Point mutations in an antibody Fv modelled against a HicB-like antitoxin

The target is a HicB-like antitoxin domain-containing protein from Cyanophyceae.

Target sequence: MQSSISTHFTIETEQELDDRWIAEILEIPGVLVYGSTQQEAIANVQALALRVIADKLEHGEISLGLTSLTFVAV

Starting Fv, numbered sequentially along each chain: VH: EVQLVESGGGLVQPGGSLRLSCAASGFTLSSYPMNWVRQAPGKGLEWVSYINRSGSYTYYADSVKGRFTISRDNAKNSLYLQMNSLRAEDTAVYYCAREPDYRTEILGAKGFLYWGQGTLVTVSS VL: DIVMTQSPLSLPVTPGEPASISCRSSQSSPSKIREKLLDWYLQKPGQSPQLLIYLISMRLSGVPDRFSGSGSGTDFTLKISRVEAEDVGVYYCMQEDNGYTFGQGTRLEIK

Here is the predicted structure of the unmutated complex.
């Protein structure tokens, strides 16, 4: 049975009390990461999302077919 | 290999002072915020203090505010906890702890993945 | 400051049977992102604590799939579908909110 996954990803960020930022991709559970700036947190969370997607593809947990992936920071 | 080694624990009288060290190896300490967590004998875990990567922000549990100071020396890859005005209730094993690296660990930013072995502080007359 | 309350504090279990540990926060998280910063740790006898589950439900690599985490808001649960002898120890939840707060711990023992 084939699992579906979103191909459109929403990035949300929040500044913490210290000098770091946290970023999350809402559509993939567990994809949440820190960066020292907002831009770094956004880059880091995109990188993590791509590694998680790659891991799921390699282990047969999802199938994407011929498609594109879109990231939108809000 | 990531390692954290605490040292500096020992026996001290109430009202005394002690300085704990945490030596980091296998990673660059300056890239990570760091924490101290303690555990009184037979009791649960209690977070003690946090320091951000540069050392510009620190936070303390209410039980230690004004008495403990967390600091770091990134050039020496070391974390410190200066403990003053010690009380019997500060008796505990003290651990230092680090978060995962999102670049090499699929976890992302979360949790205390790496812990030292702990160092025992006993505050007793 | 928040208080994390675990239930039960002592949990004797027959091997092969399920176990469930509850963790409740005394107040709601200030944001949806921060609400998800809930971990579970295991401290085996004589060892330092080890991370099992982060972000409520994400298992650390190497943690058996018999462990599962769930919850939202102020109520969180760790479940072990079939307890094994190696699962003995004290389980702690932890939440981040201007610092970190551990629950008081749940001692899991084989009866």
């Amino acid at each position: 049975m084939q699992s579906s996954i979103s191909t459109h990803f929403t990035i949300e960020t929040e500044q913490e009390l210290d000098d770091r930022w946290i970023a999350e991709i809402l559509e993939i559970p567990g994809v949440l990461v820190y960066g020292s700036t907002q831009q770094e947190a956004i880059a880091n969370v995109q990188a993590l999302a791509l590694r998680v997607i790659a891991d799921k593809l390699e282990h047969g947990e999802i199938s994407l077919g011929l498609t594109s992936l879109t990231f939108v920071a809000v | 290999e990531v390692q954290l080694v605490e040292s500096g624990g020992g026996l001290v009288q109430p009202g005394g002072s002690l300085r704990l060290s945490c030596a980091a190896s296998g990673f660059t300490l300056s890239s990570y915020p760091m924490n101290w967590v303690r555990q009184a004998p037979g009791k649960g875990l209690e977070w003690v203090s946090y320091i951000n990567r540069s050392g510009s922000y620190t936070y303390y549990a209410d039980s230690v505010k004004g008495r403990f100071t967390i600091s770091r020396d990134n050039a020496k890859n070391s974390l410190y906890l200066q403990m003053n005005s010690l009380r019997a209730e500060d008796t505990a094993v003290y651990y230092c702890a680090r978060e995962p690296d999102y670049r090499t660990e699929i976890l992302g930013a979360k949790g205390f993945l790496y812990w030292g072995q702990g160092t025992l502080v006993t505050v007793s007359s | 400051d928040i208080v994390m309350t675990q239930s039960p504090l002592s949990l004797p279990v027959t091997p092969g049977e399920p176990a469930s540990i509850s963790c409740r926060s005394s107040q709601s998280s200030p944001s949806k992102i921060r609400e998800k910063l809930l971990d579970w740790y295991l401290q085996k006898p004589g060892q330092s604590p080890q991370l099992l589950i982060y972000l409520i439900s994400m298992r650390l690599s190497g943690v058996p799939d018999r462990f599962s985490g769930s919850g939202s808001g102020t109520d969180f649960t760790l479940k072990i579908s079939r307890v094994e002898a190696e699962d003995v120890g004290v389980y702690y939840c932890m939440q981040e909110d201007n610092g970190y707060t551990f629950g008081q711990g749940t001692r899991l023992e084989i009866k």

All structures and effects reported here come from computed predictions, not from measurements.

1. VL Arg34Ser alters a CDR-L1 arginine that packs against target Glu14 and forms a salt bridge with Glu16. Set against the starting design, the mutant is predicted to bind less well and is dropped. Serine hydrogen-bonds to Glu14 but gives up the salt bridge, suggesting that this acidic strand is better served by a long, positive side chain.

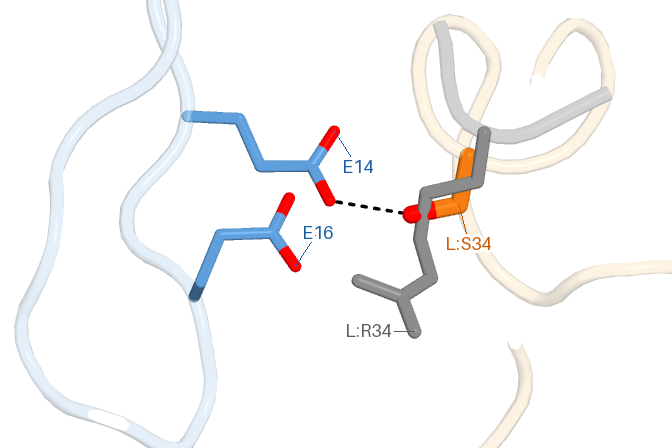
VL Arg34Ser beside target Glu14 and Glu16, with the old side chain in gray, the new one in orange and target residues in blue. In every panel, a dashed line is a polar contact in that particular model; the text follows the consensus of the predictions, so the two can differ.

2. VH Lys110Thr replaces a CDR-H3 lysine that only grazes target Leu32 and Tyr34. With the starting design as the baseline, the mutation greatly raises predicted affinity, and this mutant becomes the current lead. Threonine itself hardly meets Tyr34, but VH Tyr50, Asn52 and Glu99 gain packing on target Leu17, Asp19 and Tyr34, respectively, while some contacts elsewhere lapse. The benefit may be indirect, with a compact side chain letting the surrounding loops settle against the target.

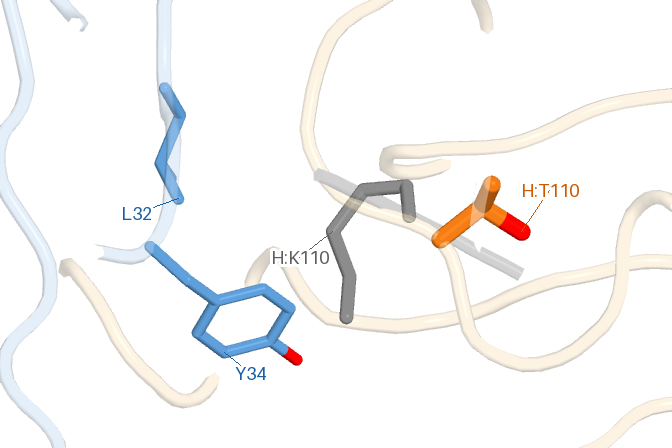
VH Lys110Thr with target Leu32 and Tyr34.

3. VL Glu96Trp removes a CDR-L3 carboxylate that lies close to the like charge of target Glu16. The model marks this mutant as a probably weaker binder than the current lead, and it is not kept. Tryptophan hydrogen-bonds to Glu16 and packs on Glu16 and Asp18, but VH Tyr50 loses target Leu17 and VH Asn52 loses Asp19. The bulky ring may cost more in neighboring contacts than it gains by relieving repulsion.

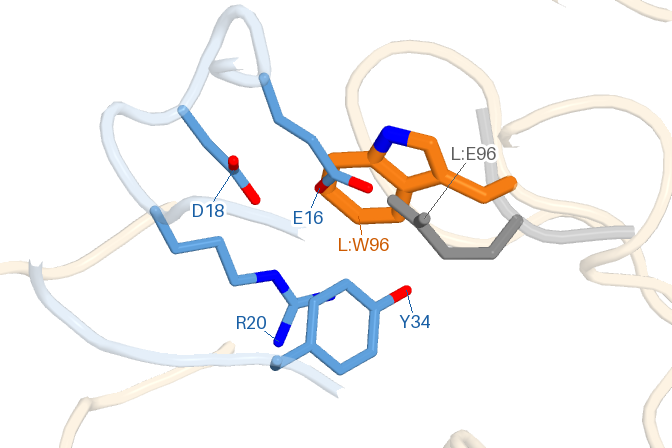
VL Glu96Trp with target Glu16, Asp18, Arg20 and Tyr34.

4. VH Thr110Arg puts a long cation in place of the threonine that skims target Tyr34. Introduced into the current lead, it is a large setback for predicted binding and is discarded. Arginine forms a salt bridge with target Glu16 and both hydrogen-bonds to and packs on Tyr34, yet it also approaches the positive Arg20. Repulsion and crowding plausibly outweigh the new bonds, and the CDR-H2 contacts from Tyr50 to target Leu17 and from Asn52 to Asp19 again disappear.

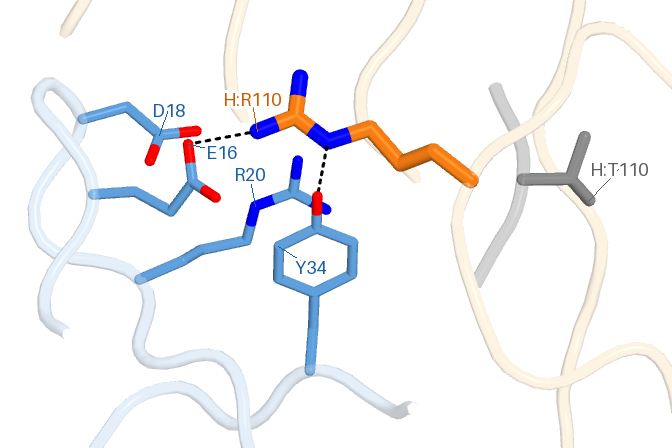
VH Thr110Arg with target Glu16, Asp18, Arg20 and Tyr34.

5. VH Asn52Asp changes a CDR-H2 amide that hydrogen-bonds to and packs against target Asp19. Compared with the current lead, the mutant shows inferior predicted binding and is set aside. Aspartate keeps no stable contact with the target. Although similar in size, it lacks the amide's hydrogen-bond donor and probably repels Asp19.

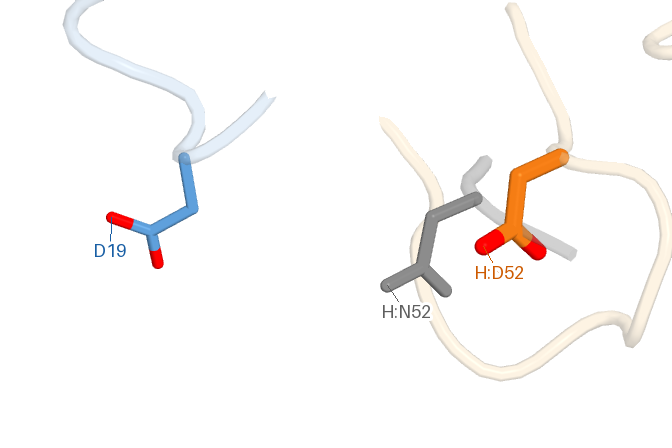
VH Asn52Asp with target Asp19.

6. VL Met58Asn substitutes a CDR-L2 methionine that rests on target Pro29 and Gly30. Relative to the current lead, it sharply lowers predicted affinity and is not retained. Asparagine scarcely reaches either residue, and the salt bridge from VH Arg53 to target Glu40 is also lost. The proline ring and exposed glycine backbone likely suit a long, flexible, nonpolar partner better than a short amide.

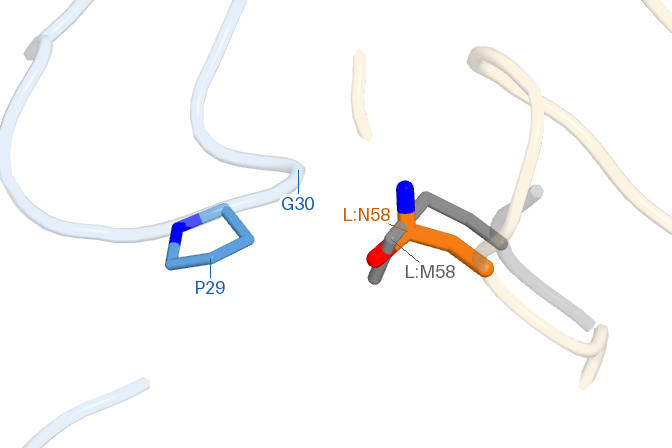
VL Met58Asn with target Pro29 and Gly30.

7. VH Leu107Tyr exchanges a CDR-H3 leucine in marginal contact with target Leu48. The prediction is a probably neutral change, so the current lead stands. Tyrosine is just as loosely engaged with Leu48, which suggests that there is room for a ring here but little for it to grip.

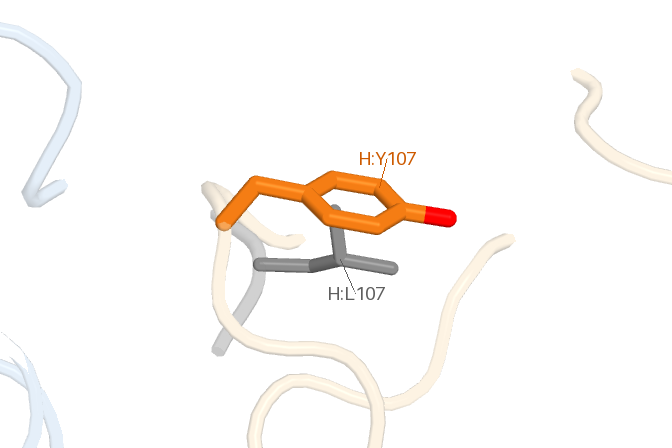
VH Leu107Tyr, with no target residue close enough to be drawn.

8. VH Leu107Ser places a small polar residue at the same site, where leucine brushes target Leu48. In this binder, the mutation is a setback for predicted binding and is not adopted. Serine also makes little contact with Leu48, while nearby VH Ala109 loses its packing on target Leu32 and Tyr34. Nonpolar bulk at position 107 may help support the loop even without much direct contact.

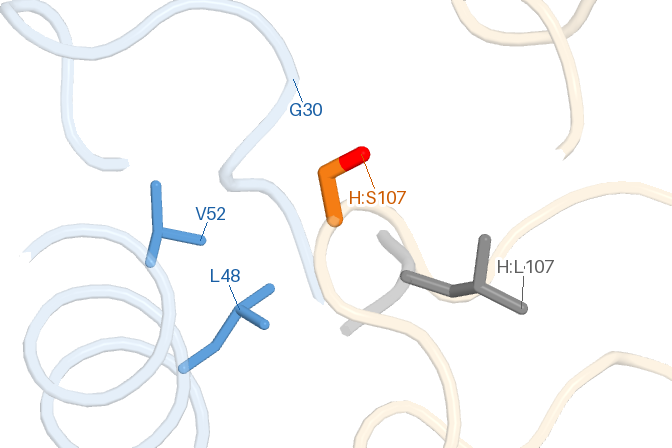
VH Leu107Ser with target Gly30, Leu48 and Val52.

9. VH Arg103Tyr replaces a CDR-H3 residue that engages target Arg51 through a backbone hydrogen bond. The mutant's predicted binding is indistinguishable from that of the current lead, which stays in place. Tyrosine preserves the bond and adds packing on target Asn44. A main-chain interaction need not depend on the side chain, which may explain the tolerance.

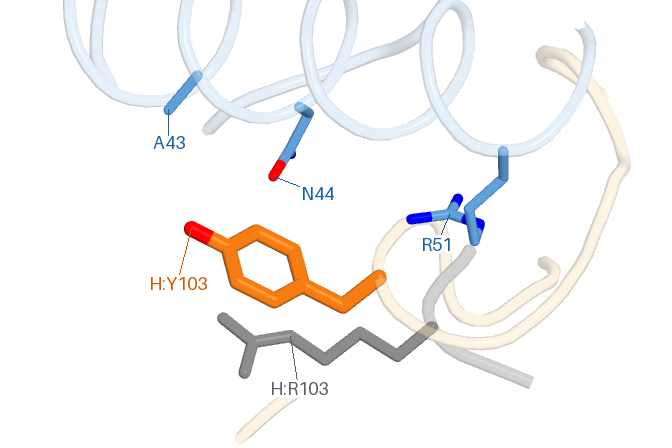
VH Arg103Tyr with target Ala43, Asn44 and Arg51.

10. VH Ile106Phe enlarges a CDR-H3 residue that packs on Arg51, Val52 and Asp55 of the target helix. The mutation keeps predicted affinity near that of the current lead and is not carried forward. Phenylalanine retains only Arg51, but VH Tyr102 picks up contacts with target Ala47 and Leu48. The loop appears to trade one set of helix contacts for another.

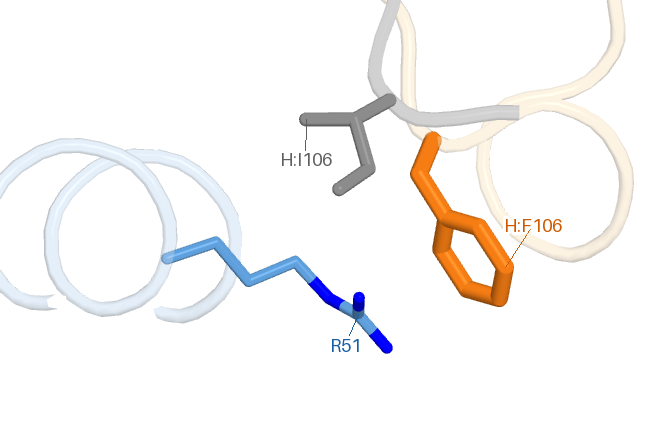
VH Ile106Phe with target Arg51, the old binder laid onto the new pose.

11. VL Met58His offers an imidazole in place of the methionine lying against target Pro29 and Gly30. The model rates the mutant a probably poorer binder, and the current lead is unchanged. Histidine still packs on both residues and costs less than asparagine did. Together, these mutants suggest that reaching this loop matters and that a flexible, nonpolar side chain fits it best.

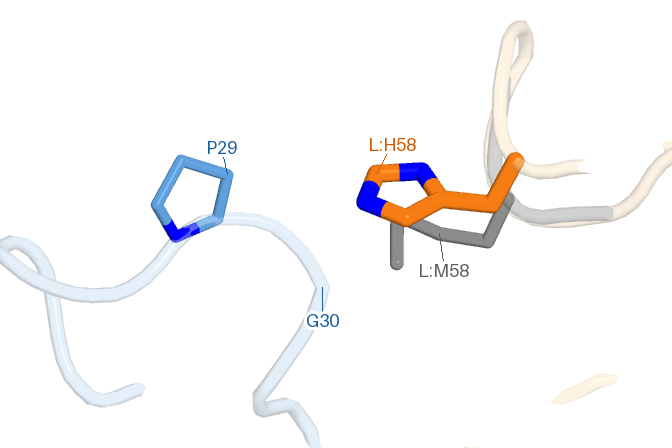
VL Met58His with target Pro29 and Gly30.

12. VH Leu107Ile shifts the branch point of the side chain that sits just within reach of target Leu48. The mutation is an improvement for predicted binding and joins VH Thr110 in the current lead. Isoleucine remains at the fringe of Leu48. VL Arg34 gains a salt bridge with target Glu14, but so it does in several unimproved mutants, and the contacts do not explain the gain. Beta-branching may steady CDR-H3 while preserving its nonpolar bulk.

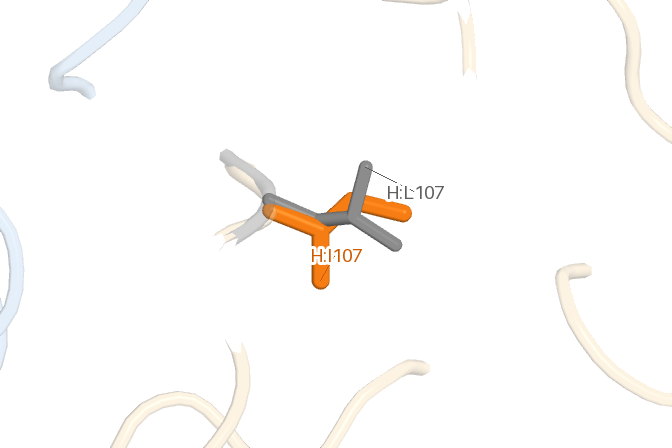
VH Leu107Ile, with no target residue close enough to be drawn.

13. VH Ile106Tyr replaces the isoleucine that now packs on target Arg51 and Asp55. Set against the current lead, the mutant is predicted to be inferior and is dropped. Tyrosine holds only Arg51, while VH Tyr102 loses target Val33 and VH Arg53 loses its hydrogen bond to Ser36. The hydroxyl may be harder to accommodate than phenylalanine's plain ring, although the two were tested in different leads.

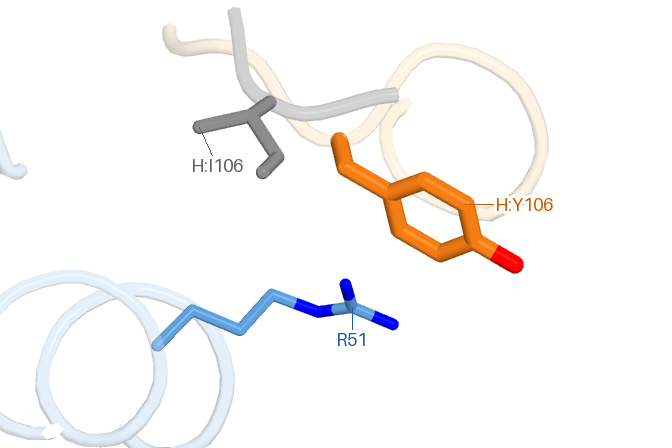
VH Ile106Tyr with target Arg51, the old binder laid onto the new pose.

14. VH Thr110Lys restores the starting residue where threonine lightly contacts target Tyr34. With the current lead as the baseline, it greatly lowers predicted affinity and is discarded. This time lysine packs on Tyr34 and forms a salt bridge with target Glu16, but like arginine it comes close to Arg20. Every comparison at this position favors threonine over a long cation, probably for reasons of both space and charge.

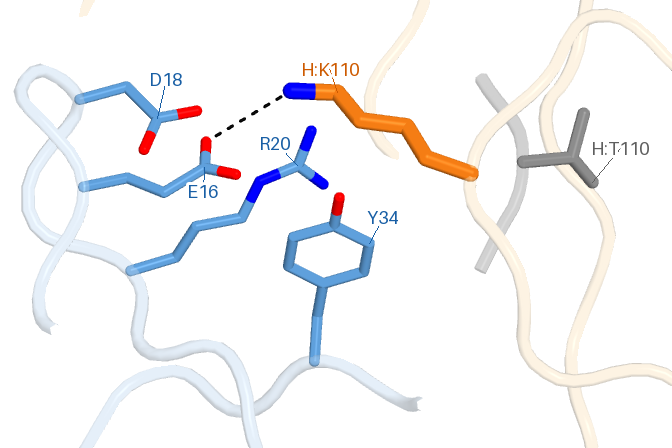
VH Thr110Lys with target Glu16, Asp18, Arg20 and Tyr34.

15. VH Ile107Pro introduces a cyclic residue where isoleucine has only a glancing contact with target Leu48. The model marks it as probably a much weaker binder, and isoleucine is kept. Proline does pack on Leu48, but target Arg51 loses its backbone hydrogen bonds with VH Tyr102 and Glu105 and its packing with VH Ile106. The constrained backbone likely distorts CDR-H3, consistent with position 107 mainly shaping the loop.

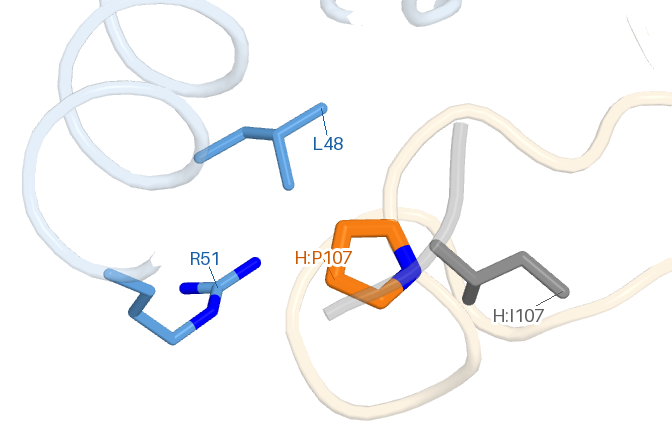
VH Ile107Pro with target Leu48 and Arg51.

16. VL Leu37Tyr changes a CDR-L1 leucine that sits loosely beside target Glu16, Leu32 and Tyr34. Introduced into the current lead, it is a major setback for predicted binding and is not kept. Tyrosine hydrogen-bonds to Glu16 and Tyr34, but VH Arg53 loses target Ser36 and Glu40, and VH Tyr57 loses Asp19. The larger ring may shift the Fv enough to loosen CDR-H2.

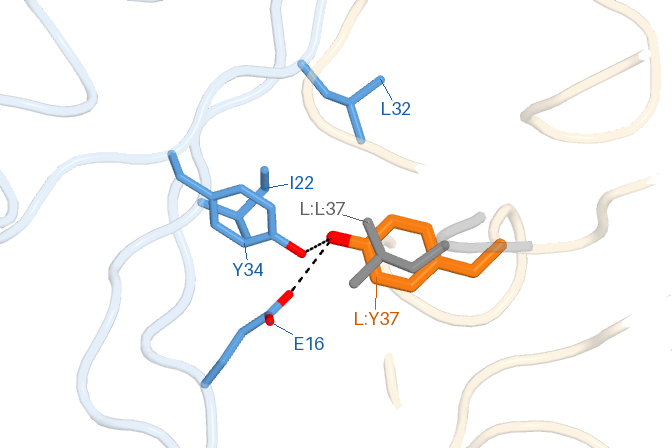
VL Leu37Tyr with target Glu16, Ile22, Leu32 and Tyr34.

The best design overall carries VH Lys110Thr and VH Leu107Ile. It is predicted to bind far better than the starting Fv, and its interface is modelled with confidence.

Final sequence: VH: EVQLVESGGGLVQPGGSLRLSCAASGFTLSSYPMNWVRQAPGKGLEWVSYINRSGSYTYYADSVKGRFTISRDNAKNSLYLQMNSLRAEDTAVYYCAREPDYRTEIIGATGFLYWGQGTLVTVSS VL: DIVMTQSPLSLPVTPGEPASISCRSSQSSPSKIREKLLDWYLQKPGQSPQLLIYLISMRLSGVPDRFSGSGSGTDFTLKISRVEAEDVGVYYCMQEDNGYTFGQGTRLEIK

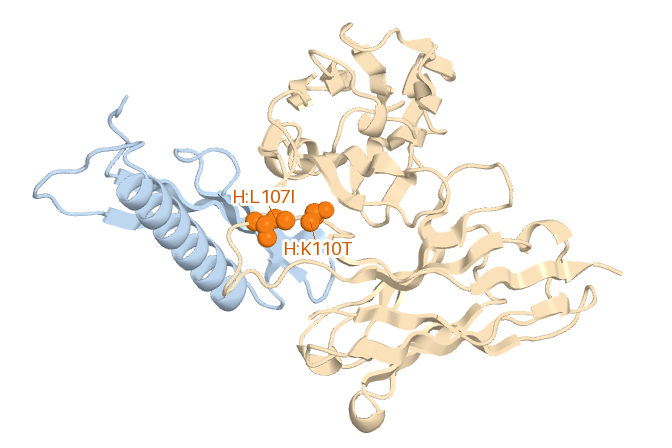
The final complex, with the target in pale blue, the binder in pale orange and the side chains that differ from the start as orange spheres.

The predictions favor a binder that meets the target's acidic strands with cations: VL Arg34 by Glu14 and Glu16, and VL Lys36 by Glu24. They favor a neutral donor, VH Asn52, at target Asp19 and a flexible, nonpolar VL Met58 over Pro29 and Gly30. CDR-H3 carries the center of the interface, with VH Ala109 bonded backbone to backbone with target Leu32, Tyr102 packed on Val33, Tyr34 and Asn44, Ile106 on the helix, and backbone hydrogen bonds to Arg51. VH Arg53 pairs with target Glu40, and VH Glu99 and VL Glu96 with Arg20. Of these residues, VL Lys36 and VH Arg53, Glu99, Tyr102 and Ala109 are supported by modelled contacts alone.

Both predicted gains come from residues that hardly touch the target: a compact, uncharged threonine at VH 110 and a beta-branched, nonpolar isoleucine at VH 107. The predictions disfavor long cations at VH 110, serine or proline at VH 107, tyrosine at VH 106, an acid facing target Asp19, polar replacements for VL Met58, and large rings at VL 37 or VL 96. On this surface, a new hydrogen bond or salt bridge is not expected to help if it unsettles the neighboring loops.